Side-chain replacements in a minibinder against S-adenosylmethionine decarboxylase proenzyme

A phenylalanine on an exposed β-strand, lying next to a helix, was the most distinctive residue of the site addressed on S-adenosylmethionine decarboxylase proenzyme. The binder was an 87-residue minibinder. All structures and binding outcomes described here came from prediction, and none was measured.

Target sequence: MPIQNFRGNEMKHVLFTLYDCDEYLLDDEQFIRIILGEATKKMGATHLNTVTHKFEPQGVTAVTLLAESHMSIHTWPEKKMAVCDVFTCGISNPKRGAVHLGRKLKARDFTATVMDRSPARIEFQV

Starting binder sequence: GEYVVFEVSADLRVENSEDFYEVLQFAAEIMSIMEGRSHEISFRRIAPGISRFTFRVEIPVEEFTEEDLEKMRRVREVFERARRRLQ

Backbone model:
Amino acid sequence: MPIQNFRGNEMKHVLFTLYDCDEYLLDDEQFIRIILGEATKKMGATHLNTVTHKFEPQGVTAVTLLAESHMSIHTWPEKKMAVCDVFTCGISNPKRGAVHLGRKLKARDFTATVMDRSPARIEFQV
Amino acid sequence: GEYVVFEVSADLRVENSEDFYEVLQFAAEIMSIMEGRSHEISFRRIAPGISRFTFRVEIPVEEFTEEDLEKMRRVREVFERARRRLQ
Repeated sequence: MPIQNFRGNEMKHVLFTLYDCDEYLLDDEQFIRIILGEATKKMGATHLNTVTHKFEPQGVTAVTLLAESHMSIHTWPEKKMAVCDVFTCGISNPKRGAVHLGRKLKARDFTATVMDRSPARIEFQV
Repeated sequence: GEYVVFEVSADLRVENSEDFYEVLQFAAEIMSIMEGRSHEISFRRIAPGISRFTFRVEIPVEEFTEEDLEKMRRVREVFERARRRLQ
């Protein structure tokens, strides 16, 4: 495996909440699965698996496992709200995924915390 | 420890979904500029048709560099472009 395909220790975590989303899209389990797949492609990430759960009377939880990390989303259609996170390592671009989800869910407001979770500089040479 | 805190806000007029998409693009640009630093971005309605776009970062003083100053200047420029576009 060529190690140079990774940018070393870059690890980013975008935690975001989407407000005033489309309540019907938020409750659509298959739509949620589709937009997570699309977000994966926009991030340049490799999809491994997506698990979803549809709640009664409403709401969807989904987690996408990526070769480089994961994405998750939890929806509250009754609040027109989604709570999401995208964690990536290497060359994947998590902000592209976050923007895609915000647009596809027709959000009008958001908050986002971007965390650099890269390890402290670790000496690989002595 | 002590922190350098940088925060900038603009109140933007956002009338439709295309305006909101532009805000998302400005946010993504800021995230790209601030790569390597934990930070917060928000866009929240504060009055009819007006939303507050905010960026905030805290950097430990002992880690603060001249590159951080340049990044902060670039973030200010993004906010100036957003103001001109979305008054």

In the starting model, the second strand of the binder ran alongside the target strand bearing that phenylalanine, F110. Backbone hydrogen bonds joined binder H39, I41 and F43 to target V114, A112 and F110, respectively. The binder's first helix lay across the same strand and the neighbouring target helix, which carried K95, V99, G102 and R103. Each variant was made from the best design available at that point, called the baseline, and was compared with it.

1. E40L, in the binder's second strand, was predicted to be harmful. Both the glutamate and the leucine rested against target T113, so the contacts alone did not account for the difference. Neighbouring side chains in a strand point to opposite faces, and position 40 faced away from the side on which binder I41 met target F110. A charged group may have suited this face better than a purely hydrophobic one. E40 was retained.

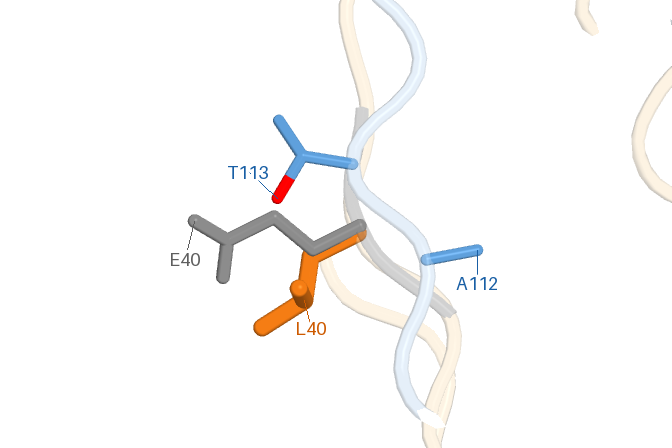
E40L is shown with target A112 and T113, with the old side chain in gray, the new one in orange and target residues in blue. Here and below, any dashes link polar atoms that lie close in one sampled model; the text goes by what most predictions agree on, which may be fewer bonds.

2. R85K, in the binder's second helix, was predicted to be harmless, with no evident benefit. Neither residue made a lasting contact with the target. Exchanging one long, positively charged side chain for another away from the interface presumably left the binding surface as it was. The baseline kept R85.

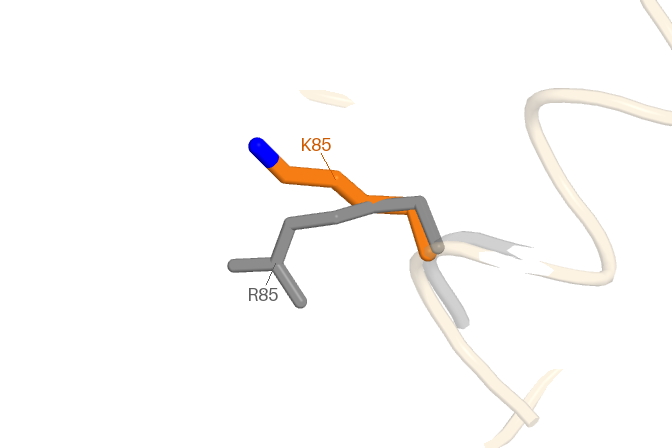
R85K is shown with no target residue near enough to be drawn.

3. The replacement F43L, in the second strand, was predicted to be harmless. Like the phenylalanine, the leucine lay against target F110 and kept the backbone hydrogen bond to it. Elsewhere, binder E35 stopped packing against target K12, at no apparent cost. The main-chain bond does not require a particular side chain, and an aliphatic group seemed to cover this part of the target ring about as well as an aromatic one. As nothing was gained, F43 stayed.

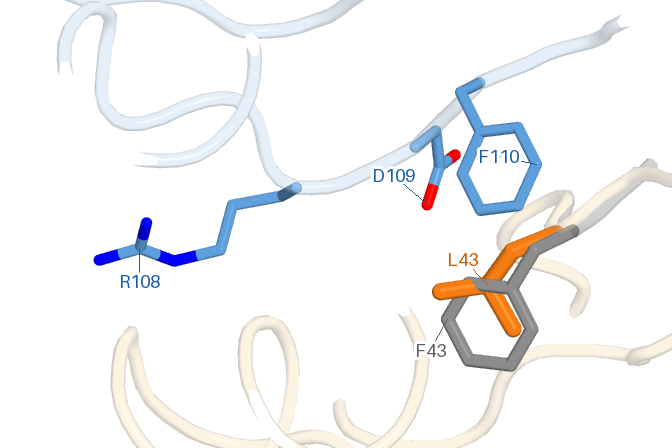
F43L is shown beside target R108, D109 and F110.

4. F20Q and M31I, introduced together in the first helix, were predicted to be severely harmful. Binder F20 had spread across target A107, R108, D109 and F110, whereas the glutamine reached only R108. The isoleucine kept the methionine's contacts with target K95 and V114. Binder R45 also came close to target R108, bringing like charges together. Loss of the broad aromatic cover at position 20 was a plausible cause, but a β-branched residue such as isoleucine is also less favourable in a helix, and the two effects could not be separated. Neither replacement was kept.

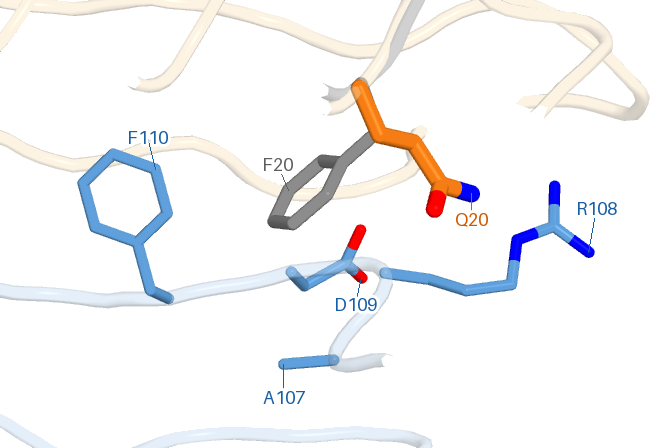
F20Q is shown with target A107, R108, D109 and F110.

5. For A27Y, in the first helix, the prediction was strongly harmful. The alanine had sat against target F110, but with tyrosine the binder could no longer be placed on the target with confidence, so no new contacts could be assigned. A rigid ring tipped with a hydroxyl group may have been impossible to accommodate between the binder helix and this nonpolar part of the target. The variant was discarded.

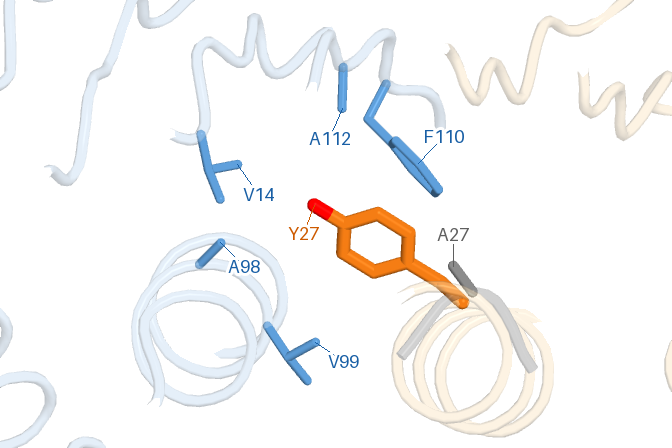
A27Y is shown with target V14, A98, V99, F110 and A112.

6. I41S, in the second strand, was predicted to be harmful. The serine preserved the backbone hydrogen bond to target A112 but lost the isoleucine's contact with target F110. Binder R44 shifted from target T111 to D109, where it formed a salt bridge, yet the variant still fell behind. The result suggested that strand pairing alone was insufficient here and that a hydrophobic side chain was needed against the target ring. Isoleucine also favours strand geometry more than serine does. The baseline kept I41.

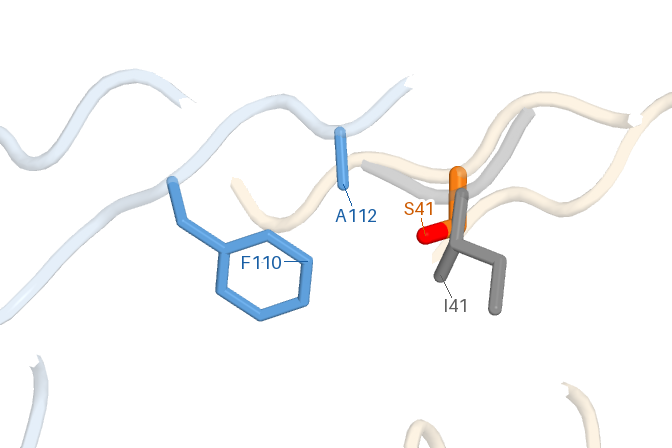
I41S is shown next to target F110 and A112.

7. Y21T, in the first helix, was predicted to be harmless. The tyrosine had leaned on target R103, which the shorter threonine only grazed, and the packing of binder E35 against target K12 was lost as well. The aromatic ring at position 21 therefore appeared to be dispensable, although threonine offered no advantage. The replacement was not carried forward.

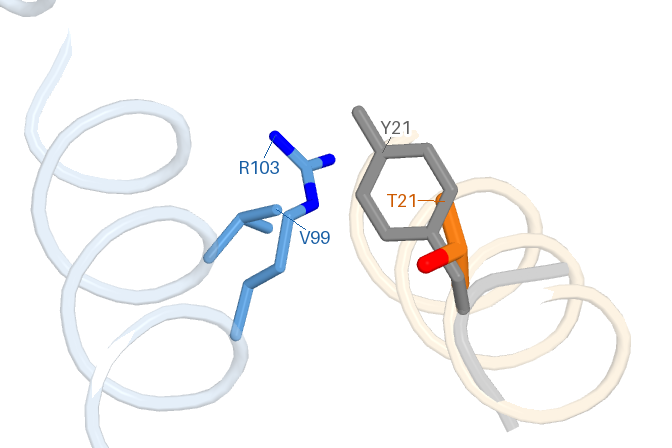
Y21T is shown with target V99 and R103.

8. The combination of S32D, in the first helix, and S38F, in the loop before the second strand, was predicted to be harmful. Binder S32 had only brushed target K95, whereas the aspartate packed against it and formed a salt bridge. The phenylalanine lay on target T113 and M115 but gave up the serine's hydrogen bond to the backbone of target D116. Because a phenyl ring cannot replace such a bond, the loop may have lost a polar anchor worth more than the added packing. This variant alone could not assign the cost to either replacement, and both were dropped.

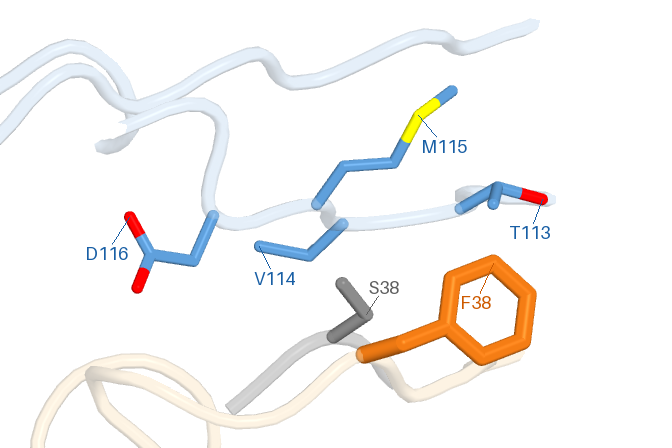
S38F is shown with target T113, V114, M115 and D116.

9. Y21N, in the first helix, was predicted to be helpful. The asparagine packed against target R103, as the tyrosine had, and no new interaction appeared to explain the gain. A compact polar amide may have been a good neighbour for the charged arginine while maintaining a contact that threonine had nearly lost, but this remained an inference. The variant became the baseline.

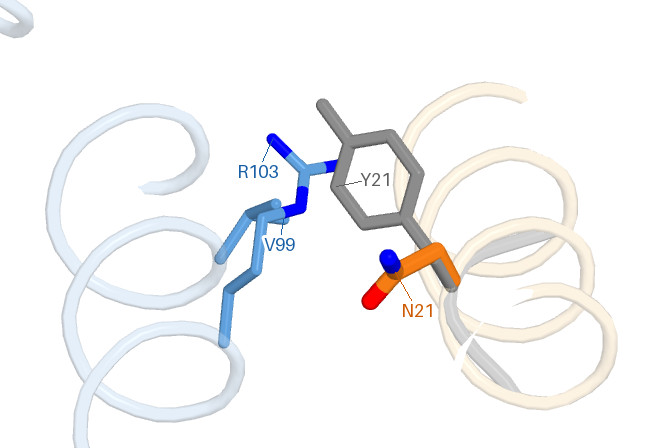
Y21N is shown near target V99 and R103.

10. On the baseline carrying N21, F43L was again predicted to be harmless. The backbone hydrogen bond and the side-chain contact with target F110 both persisted, with no changes elsewhere. This supported the reading that either hydrophobic residue could serve at this strand position. F43 was left in place.

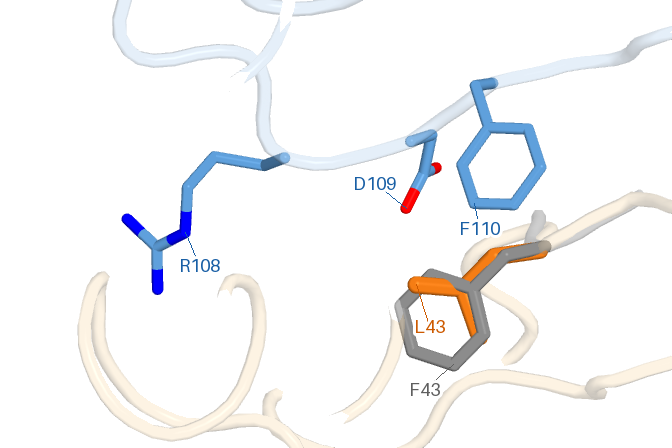
F43L is shown with target R108, D109 and F110.

11. A harmful effect was predicted for L24F, in the first helix, combined with R45K, in the second strand. The phenylalanine kept the leucine's contacts with target V99, R103 and F110 and added G102. However, binder F20 lost contact with target A107 and F110, and binder R44 left target T111. The lysine retained the backbone hydrogen bond to target D109 but not the salt bridge that the arginine made with target D20 in this baseline. The larger ring may have displaced its neighbour F20, and the missing ion pair may also have mattered. Their contributions were not resolved, and L24 and R45 were retained.

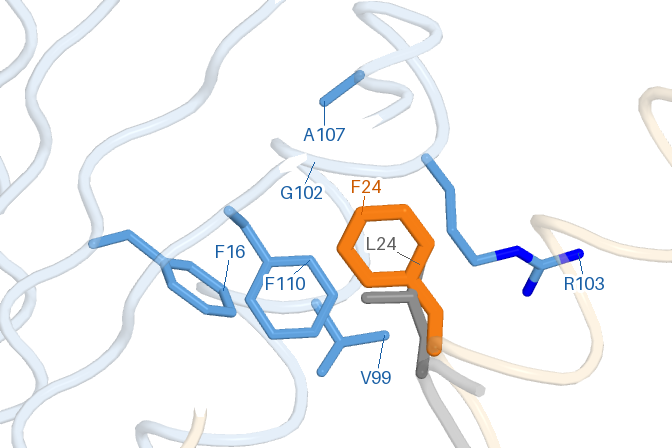
L24F is shown among target F16, V99, G102, R103, A107 and F110.

12. S32D in the first helix, paired with S38N in the loop, was predicted to be helpful. In this baseline, binder S32 made a hydrogen bond to target K95, and the aspartate exchanged it for packing and a salt bridge. Binder A28 also came to rest against that lysine. The asparagine preserved the hydrogen bond to the backbone of target D116 while adding contact with M115. Variant 8 had formed the same salt bridge and fared worse, which pointed to the value of a hydrogen-bonding residue at position 38, although the two baselines also differed at position 21. Neither replacement was tested alone, so the gain belonged to the pair. Both entered the baseline.

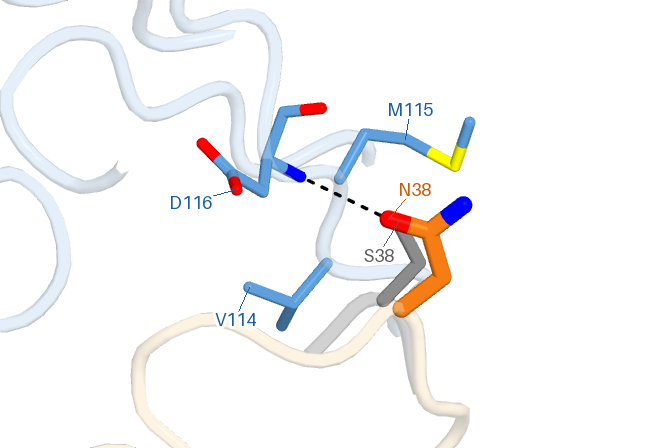
S38N is shown with target V114, M115 and D116.

13. S17A, in the first helix, was predicted to be harmless. Serine and alanine each made only glancing contact with target R108. The hydroxyl group thus seemed to contribute little at this margin of the interface, and its removal brought no benefit. The baseline kept S17.

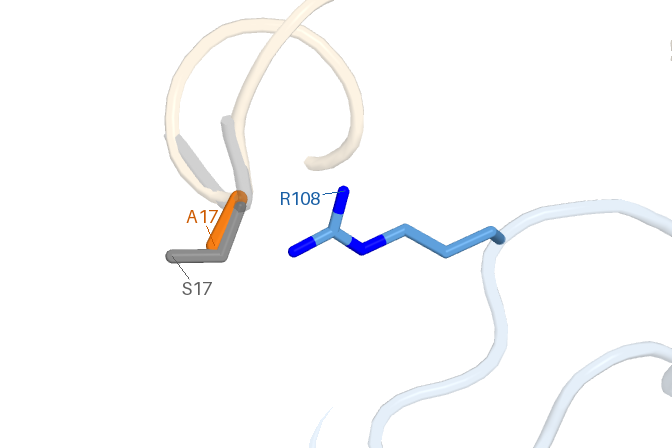
S17A is shown near target R108.

14. M31W, in the first helix, was predicted to be very harmful. The tryptophan kept the methionine's contacts with target K95 and V114 and extended to V14 and A98, so no lost contact explained the outcome. The wide, rigid indole may have fitted poorly where a slender, flexible chain could adapt. Isoleucine, which is branched close to the backbone, had also been part of a poor variant, though not in isolation. Touching more of the target did not improve predicted binding, and M31 was retained.

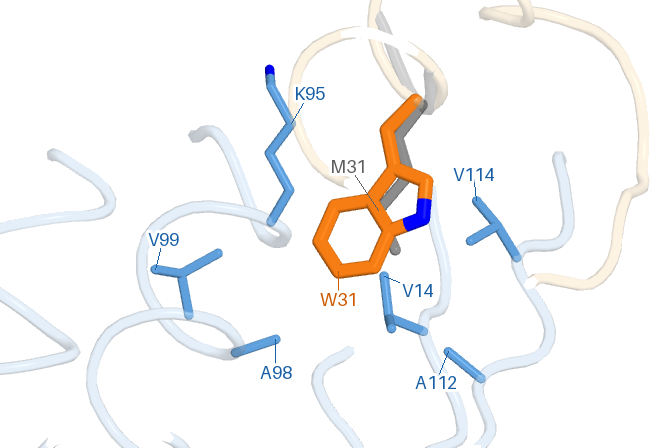
M31W is shown with target V14, K95, A98, V99, A112 and V114.

15. F43L, now made on the baseline carrying N21, D32 and N38, was once more predicted to be harmless. The leucine maintained both the packing and the backbone hydrogen bond with target F110. Binder R44 lost its contact with target T111 without an evident penalty. The tolerance at position 43 had therefore held across different backgrounds, but with no gain the phenylalanine remained.

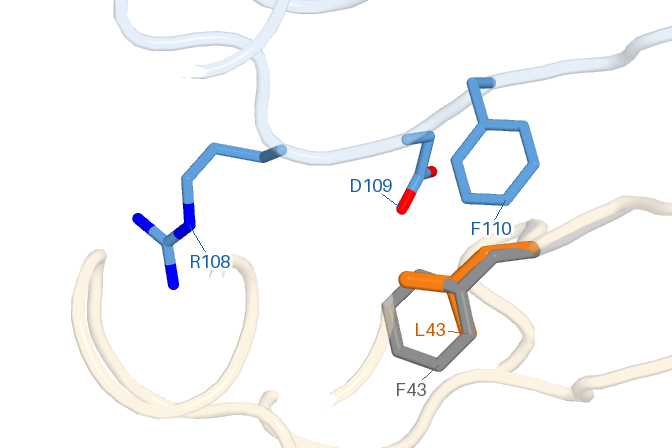
F43L is shown alongside target R108, D109 and F110.

16. A27M, in the first helix, was predicted to be helpful. The methionine kept the alanine's contact with target F110 and reached further, to target F16. In addition, binder V23 gained contact with target F110, and binder L24 with target G102. Alanine had apparently left nonpolar space unfilled. Set against the tyrosine of variant 5, the result suggested that this space accepted a flexible, unbranched chain but not a bulky ring with a polar tip. The variant became the baseline.

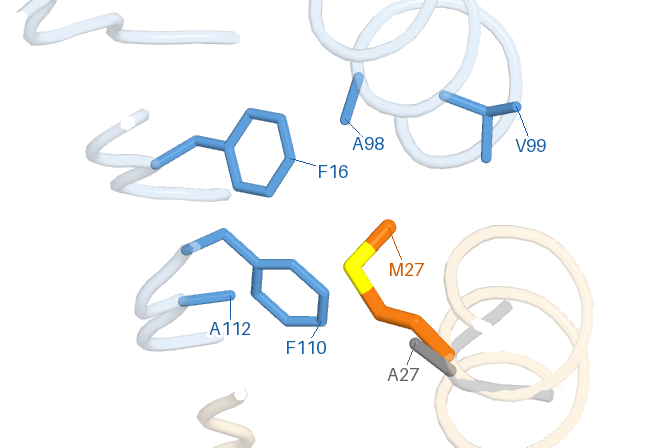
A27M is shown with target F16, A98, V99, F110 and A112.

The best design overall carried Y21N, A27M, S32D and S38N. It was predicted to bind far better than the starting design, and its interface was modelled with confidence.

Final binder sequence: GEYVVFEVSADLRVENSEDFNEVLQFMAEIMDIMEGRNHEISFRRIAPGISRFTFRVEIPVEEFTEEDLEKMRRVREVFERARRRLQ

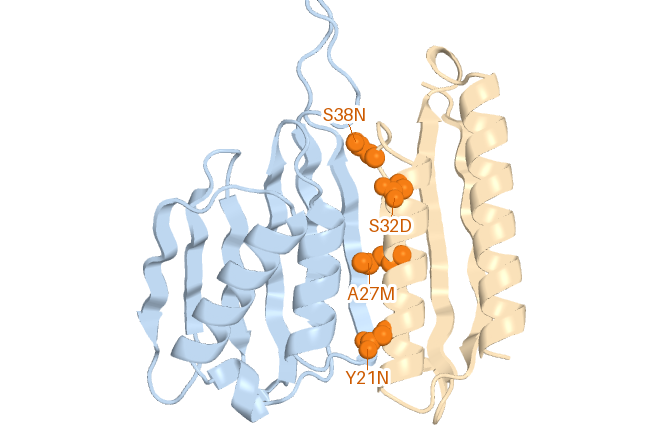
The whole final complex is shown with the target in pale blue, the binder in pale orange and the side chains that differ from the start as orange spheres.

Taken together, the predictions favoured a binder that paired with the target strand through the backbones of positions 39, 41 and 43 and surrounded target F110 with hydrophobic side chains. In the final model these were binder F20, V23, L24, M27, I41 and F43. Position 41 preferred isoleucine to a small polar residue, whereas position 43 accepted phenylalanine or leucine. Flexible methionines were favoured at position 27, reaching target F16, and at position 31, against target K95 and V114. Around this core, the predictions favoured polar residues: asparagine at 21 beside target R103, glutamate at 40 over target T113, and the pairing of aspartate at 32, opposite target K95, with asparagine at 38, bonded to the backbone of target D116.

The clearest things to avoid were tyrosine at 27 and tryptophan at 31, followed by serine at 41 and leucine at 40. Glutamine at 20 with isoleucine at 31, phenylalanine at 24 with lysine at 45, and phenylalanine at 38 with aspartate at 32 were disfavoured as pairs. Overall, predicted binding benefited from filling the nonpolar space with adaptable side chains while preserving the hydrogen bonds at its edge.